Student: The target is a heme-degrading monooxygenase from Geobacillus: MTAMYLVANEIRVKKGFASQLVKRFEERKGIEKAPGFVRLDILVNEQPNNYDEVRVCTMWETKDAFIGWTKSEAFRKAHDQRGKAPLDYVLGNQMYAYEVALTFGG

The starting minibinder is: NEEEEIDEELIDKVSELIIELMFALSGVGYSELETDEEVKEFVEEVKDKLEDILESTDDEEIREFVEDILYELEKKGARSFVLYLLEV

Predicted starting complex, target first:
């Protein structure tokens, strides 16, 4: 039995810009139709004084489901940067990956 | 059949390289993505592997996938590729 898998992208933006980044994720790019996709959560933390944090969390039934997503045409189309406005307010990001050890609530 | 198995291996390798880029470039400051020699060497190693894959197959789907990735890395640099990875 393989664990569920969570991939998180912790994005730091200039203070006051969290809502602007969140709006960019309102448009669905096909990830929600990927085999084994469980859920996408876009989290905001404005507690730091010098930046806002936006965390993009995707949960997958298995690690192989996440890997399968990276192989898909939908992944390529979701990541097409042509014609998109620059993200001048992004300061950096950090990727995290987790095997989900316990989860409650479904 | 050998041709089908080779194509599956190549797509798996492309996926592995994308995931390597995704995590290796994370945590690197945006100015360092363009100036850090170790980051630049890593990106060139990945580009070389992608070019080898491109030379080893006639499969149009794999070729288009690899060419799109190479285009992002070559035309817009490592910073643009990190922005590529922020989208879902």
């Amino acid at each position: 039995m393989t664990a569920m898998y969570l991939v998180a992208n912790e994005i730091r933006v200039k203070k006051g810009f969290a809502s602007q980044l969140v709006k960019r994720f309102e448009e669905r790019k096909g990830i929600e139709k990927a085999p084994g996709f469980v859920r996408l959560d876009i989290l905001v933390n404005e507690q730091p004084n010098n930046y806002d944090e936006v965390r993009v969390c995707t949960m997958w039934e298995t690690k192989d489901a996440f890997i399968g997503w990276t192989k898909s045409e939908a992944f390529r189309k979701a990541h097409d940067q042509r014609g998109k406005a620059p993200l001048d307010y992004v300061l950096g990001n950090q990727m995290y990956a987790y095997e989900v050890a316990l989860t409650f609530g479904g | 059949n050998e041709e089908e198995e080779i194509d599956e291996e190549l797509i798996d390798k492309v996926s592995e390289l994308i995931i390597e880029l995704m995590f290796a470039l994370s945590g690197v400051g945006y100015s360092e993505l363009e100036t850090d020699e170790e980051v630049k060497e890593f990106v060139e190693e990945v580009k070389d592997k992608l070019e080898d894959i491109l030379e080893s197959t006639d499969d149009e789907e794999i070729r288009e996938f690899v060419e799109d990735i190479l285009y992002e890395l070559e035309k817009k640099g490592a910073r643009s590729f990190v922005l590529y990875l922020l989208e879902v």

How does it sit?

Tutor: Its first helix lies against target F66, T70, K71 and F75 and reaches the strand from N93 to A97. Its fourth helix meets target R76, and its tail lies by H79 and V90. Structures and outcomes here are all computed predictions, with nothing measured in a lab.

Student: The first step edits the binder: F to M at position 23, Y to H at 30 and L to F at 83.

Tutor: F23 packs against target M95, Y96 and A97, while Y30 and L83 graze V90 and L87. Predicted binding is reduced. F83 gains packing, but M23 largely leaves the strand and the pose shifts, perhaps for want of the ring.

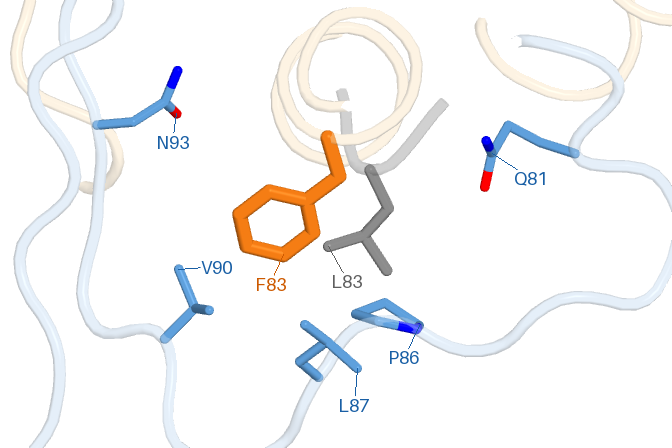
L to F at position 83 near target P86, L87 and V90, with old side chains gray, new ones orange and the target blue. Only one of the repeated predictions is pictured each time, with dashes for its possible hydrogen bonds; some don't hold up in repeat predictions, and the text doesn't count them.

Student: What about I to L at position 11, V to A at 46 and L to M at 86?

Tutor: I11 touches target K71, V46 has no steady partner, and L86 meets target I11, V90 and N93. The set is predicted to be helpful and becomes the running best. Contacts change little, though binder S26 adds packing on N93, so the cause is unclear.

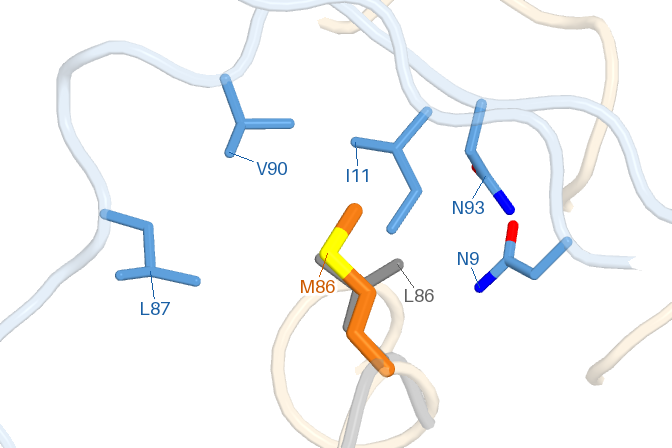
L to M at position 86, near target I11, V90 and N93.

Student: L to A at position 11, G to K at 29 and Y to L at 84?

Tutor: L11 rests on target K71, G29 has no regular partner, and Y84 lies against H79 and Q81. Predicted binding is greatly reduced. L84 keeps both partners, but A11 hardly reaches K71; lost nonpolar contact may contribute.

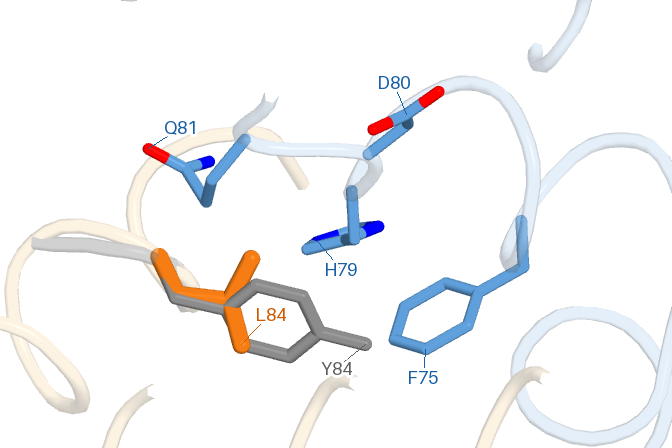
Y to L at position 84, near target H79 and Q81.

Student: L to Q at position 11, S to Y at 26 and G to R at 27?

Tutor: Besides L11 on target K71, S26 hydrogen-bonds to Q94 and M95, and G27 pairs backbones with N93. This is predicted to be very harmful. No reliable pose emerges, possibly because large side chains crowd a loop that hugs the strand.

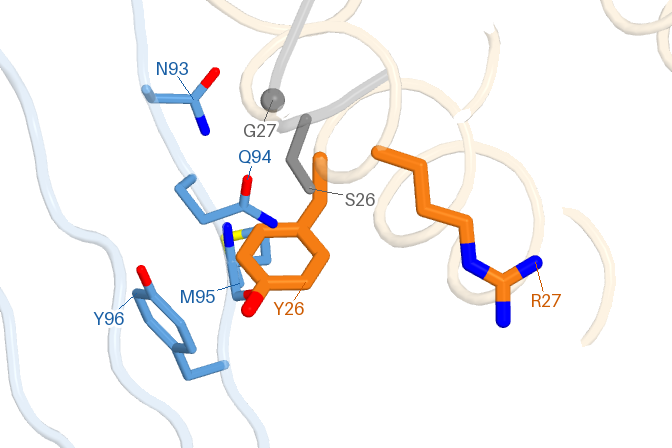
S to Y at position 26 and G to R at 27, laid onto the earlier pose by target N93 to Y96.

Student: E to G at position 87?

Tutor: E87 forms salt bridges with target R24, K29 and K84 and contacts H79. Predicted binding is improved, and the glycine is kept. The bridges vanish, but binder R79 now bonds to the backbone of target L87 and V90, and binder V88 reaches L21. Glycine's flexibility may let the tail settle.

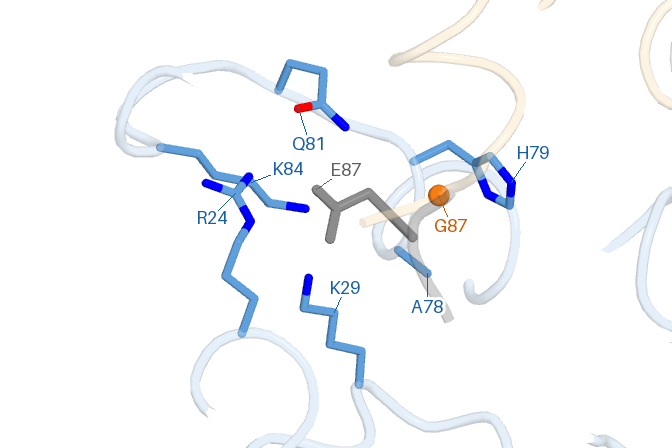
E to G at position 87, near target R24, K29, H79 and K84.

Student: G to P at position 29?

Tutor: G29 has no lasting target contact. The edit is predicted to be harmful. Proline makes none either, but the tail loses bonds to target L87 and R24, perhaps an indirect effect of a stiffer loop.

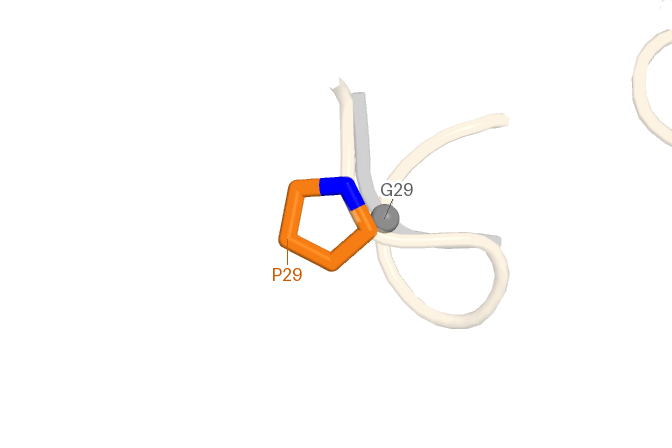
G to P at position 29, with no target residue close enough to draw.

Student: F to Y at position 23, E to Q at 61 and E to R at 72?

Tutor: F23 covers target M95 to A97, E61 pairs with R76, and E72 brushes Q81. Predicted binding is sharply reduced. Y23 loses most of that packing and Q61 keeps only a hydrogen bond. The added hydroxyl may fit the strand poorly.

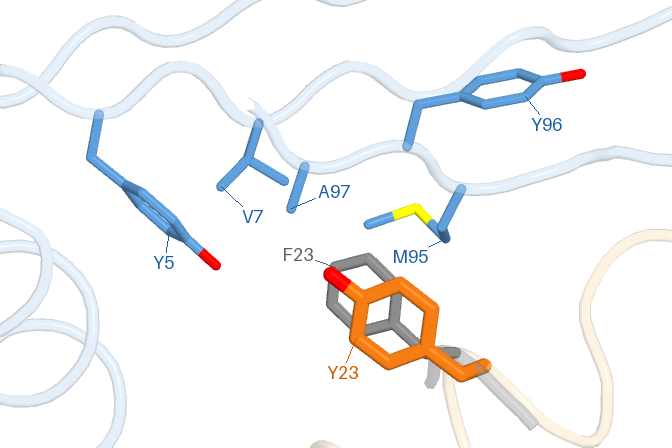
F to Y at position 23, near target Y5 and M95 to A97.

Student: D to N at position 12, S to G at 15 and E to D at 72?

Tutor: D12 bridges to target K71, S15 hydrogen-bonds to T70, and E72 skims Q81. Together these are predicted to be very harmful. The bridge becomes a hydrogen bond and the T70 bond disappears; glycine may also loosen the helix.

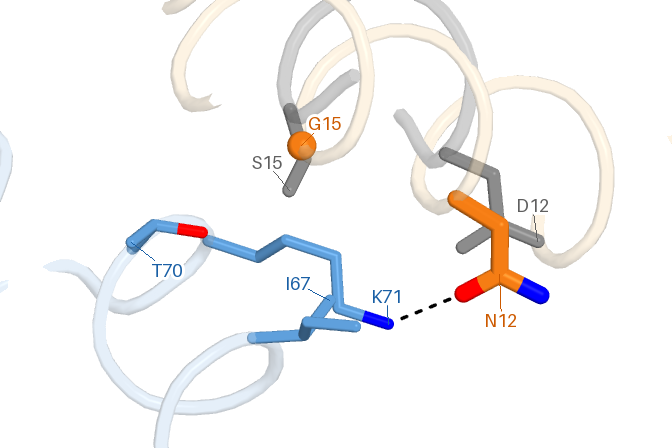
S to G at position 15 and D to N at 12, near target T70 and K71.

Student: L to E at position 83?

Tutor: L83 now packs against target L87 and V90. Predicted binding is reduced. E83 keeps only L87, and binder R79 loses both backbone bonds, so in this setting glutamate seems to disturb its neighbor.

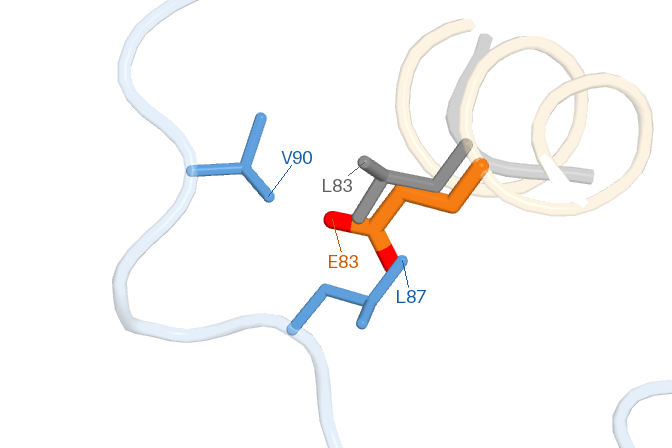
L to E at position 83, near target L87 and V90.

Student: L to V at position 11, Y to L at 84 and G to H at 87?

Tutor: L11 meets target K71, Y84 meets H79 and Q81, and G87 skims A78 and H79. The combination is predicted to be harmful. H87 gains F25 and H79, but L84 leaves H79, the pose shifts and binder R79 loses its bonds. Bulk at 87 may displace the tail.

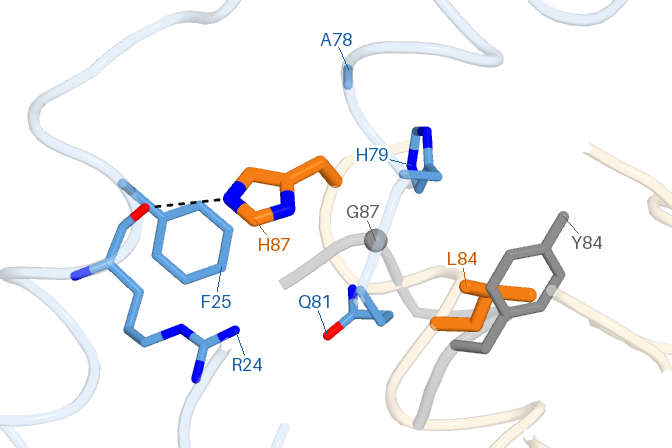
G to H at position 87 and Y to L at 84, near target F25, H79 and Q81.

Student: Y to F at position 30, E to K at 61 and R to A at 79?

Tutor: Y30 touches target L91, E61 pairs with R76, and R79 holds the backbone of L87 and V90. Predicted binding is much reduced. F30 packs more widely, but K61 and A79 lose their partners, which probably outweighs that.

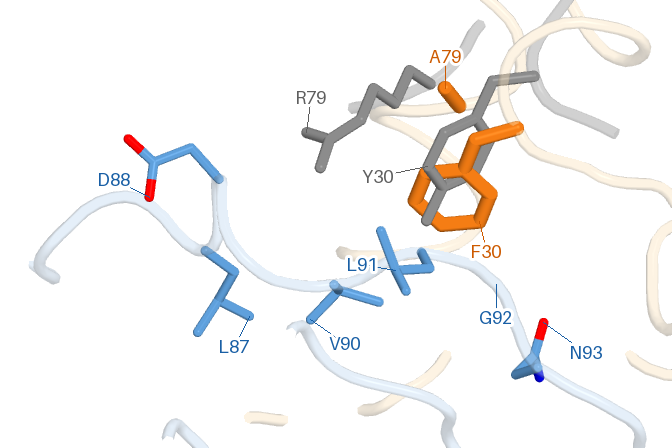
Y to F at position 30 and R to A at 79, near target L87 and V90 to G92.

Student: E to L at position 61?

Tutor: E61 has that salt bridge to target R76. Replacing it is predicted to be harmful. Leucine scarcely reaches the arginine, suggesting that R76 favors an acidic partner.

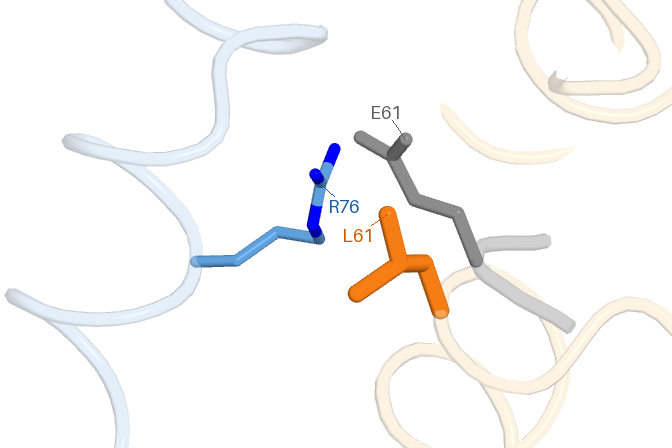
E to L at position 61, near target R76.

Student: L to Y at position 11, R to A at 79 and L to Y at 85?

Tutor: L11 contacts target K71, R79 bonds to L87 and V90, and L85's backbone bonds to H79. Predicted binding is strongly reduced. Y85 packs against F75 and H79, but Y11 only grazes K71 and A79 cannot make arginine's bonds. Either loss could matter.

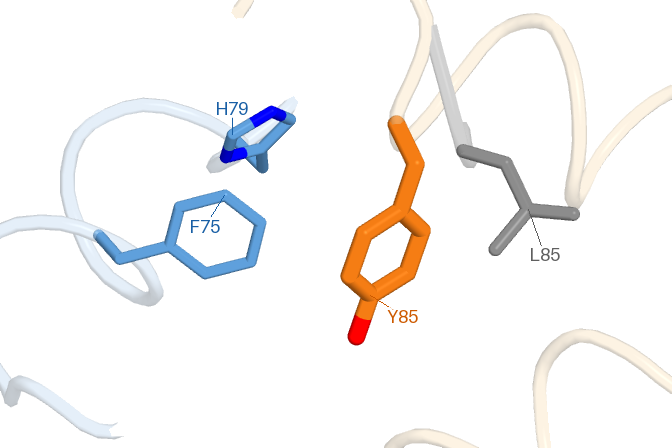
L to Y at position 85, near target F75 and H79.

Student: E to N at position 8, Y to H at 30 and L to K at 83?

Tutor: E8 has no steady partner, Y30 rests on target L91, and L83 on L87 and V90. This is predicted to be very harmful. H30 loses contact, K83 turns to Q81 and the pose shifts, plausibly because both packing points are gone.

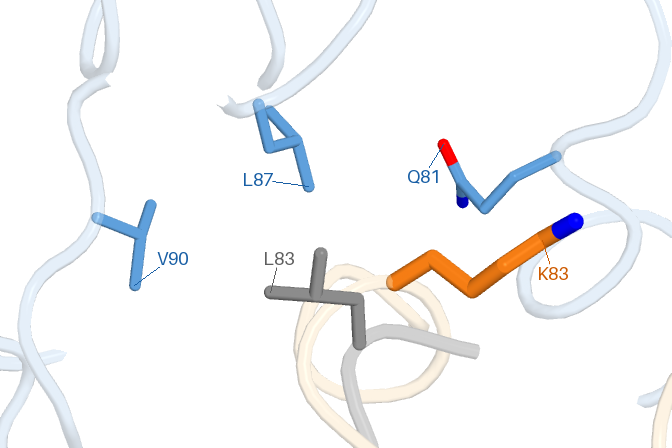
L to K at position 83, near target Q81, L87 and V90.

Student: Y to S at position 30, F to D at 65 and Y to N at 84?

Tutor: These rings meet target L91, F75 with R76, and H79 with Q81, respectively. Predicted binding is greatly reduced. D65 bridges to R76 and N84 bonds to Q81, but the pose shifts. Polar contacts apparently cannot replace the aromatic surface.

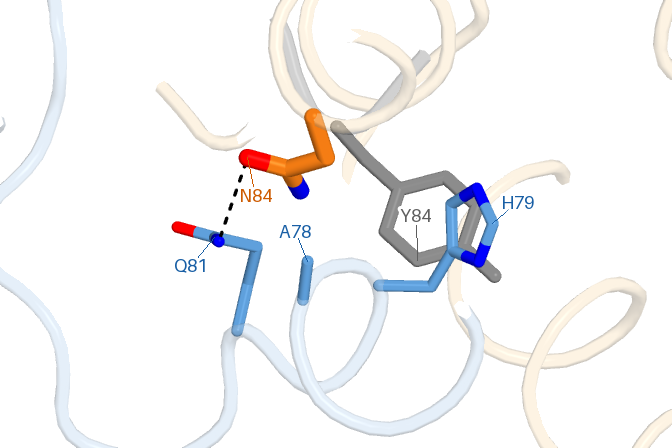
Y to N at position 84 near target H79 and Q81, with the old binder laid onto the new pose.

Student: F to N at position 65, E to N at 72 and M to N at 86?

Tutor: F65 lies on target F75 and R76, E72 brushes Q81, and M86 packs against V90 and N93. The set is predicted to be harmful. N86 bonds to N9 and N93, but packing on F75 and V90 is lost, which may cost more.

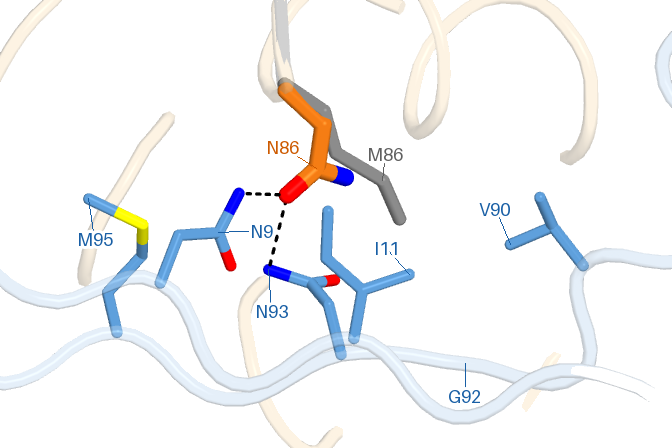
M to N at position 86, near target N9, V90 and N93.

Student: F to Y at position 65, R to K at 79 and L to E at 83?

Tutor: F65 covers target F75 and R76, while R79 and L83 both engage L87 and V90. Predicted binding is improved, making this the running best. Y65 keeps its packing and bonds to T70's backbone, K79 retains both backbone bonds, and E83 adds one to L87. Binder E64 and D68 now bridge to R76. E83 alone is predicted to be harmful, so context seems to matter, and no single edit earns the credit.

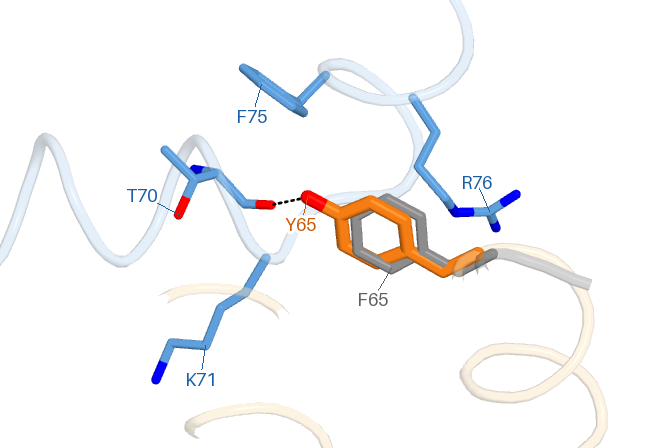
F to Y at position 65, near target T70, F75 and R76.

Student: I to V at position 18?

Tutor: I18 now only brushes target T70 and F75. Predicted binding is sharply reduced. V18 actually packs against F75, while the tail loses contacts with L21, R24 and L87. The local contacts don't explain so large a drop.

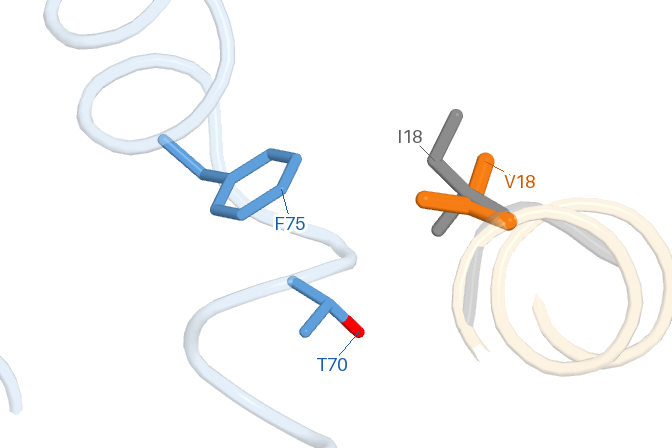
I to V at position 18, near target T70 and F75.

Student: Which design is best overall?

Tutor: The one carrying binder L11, A46, Y65, K79, E83, M86 and G87. Its interface is confidently modelled, and predicted binding is greatly improved over the start: NEEEEIDEELLDKVSELIIELMFALSGVGYSELETDEEVKEFVEEAKDKLEDILESTDDEEIREYVEDILYELEKKGAKSFVEYLMGV

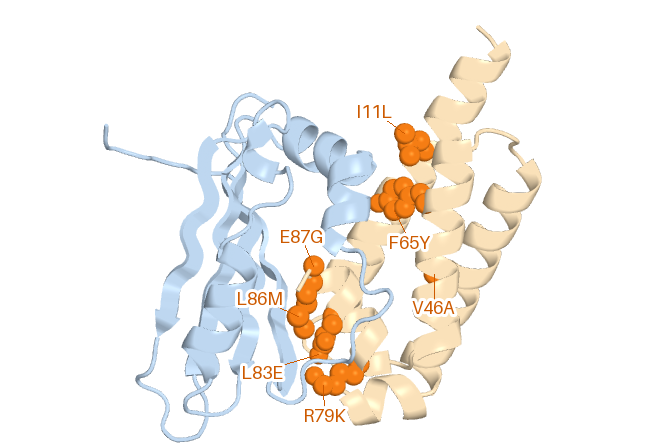
The final complex, with the target pale blue, the binder pale orange and side chains changed from the start as orange spheres.

Student: What does this target want from a binder?

Tutor: Along the first helix, the predictions favor L11 and acidic D12 at target K71, S15 bonding to T70, isoleucines at 18 and 19, and F23 on the strand, followed by small residues at 26 and 27. They favor aromatic rings at binder 30, 65 and 84, acids facing target R76, a basic side chain at 79 for the backbone of target L87 and V90, nonpolar residues at 86 and 88, and glycine at 87. Much of this rests on grouped edits. They disfavor proline at 29, valine at 18, bulk in the loop against the strand, and trading rings for small polar side chains, even when new bonds appear.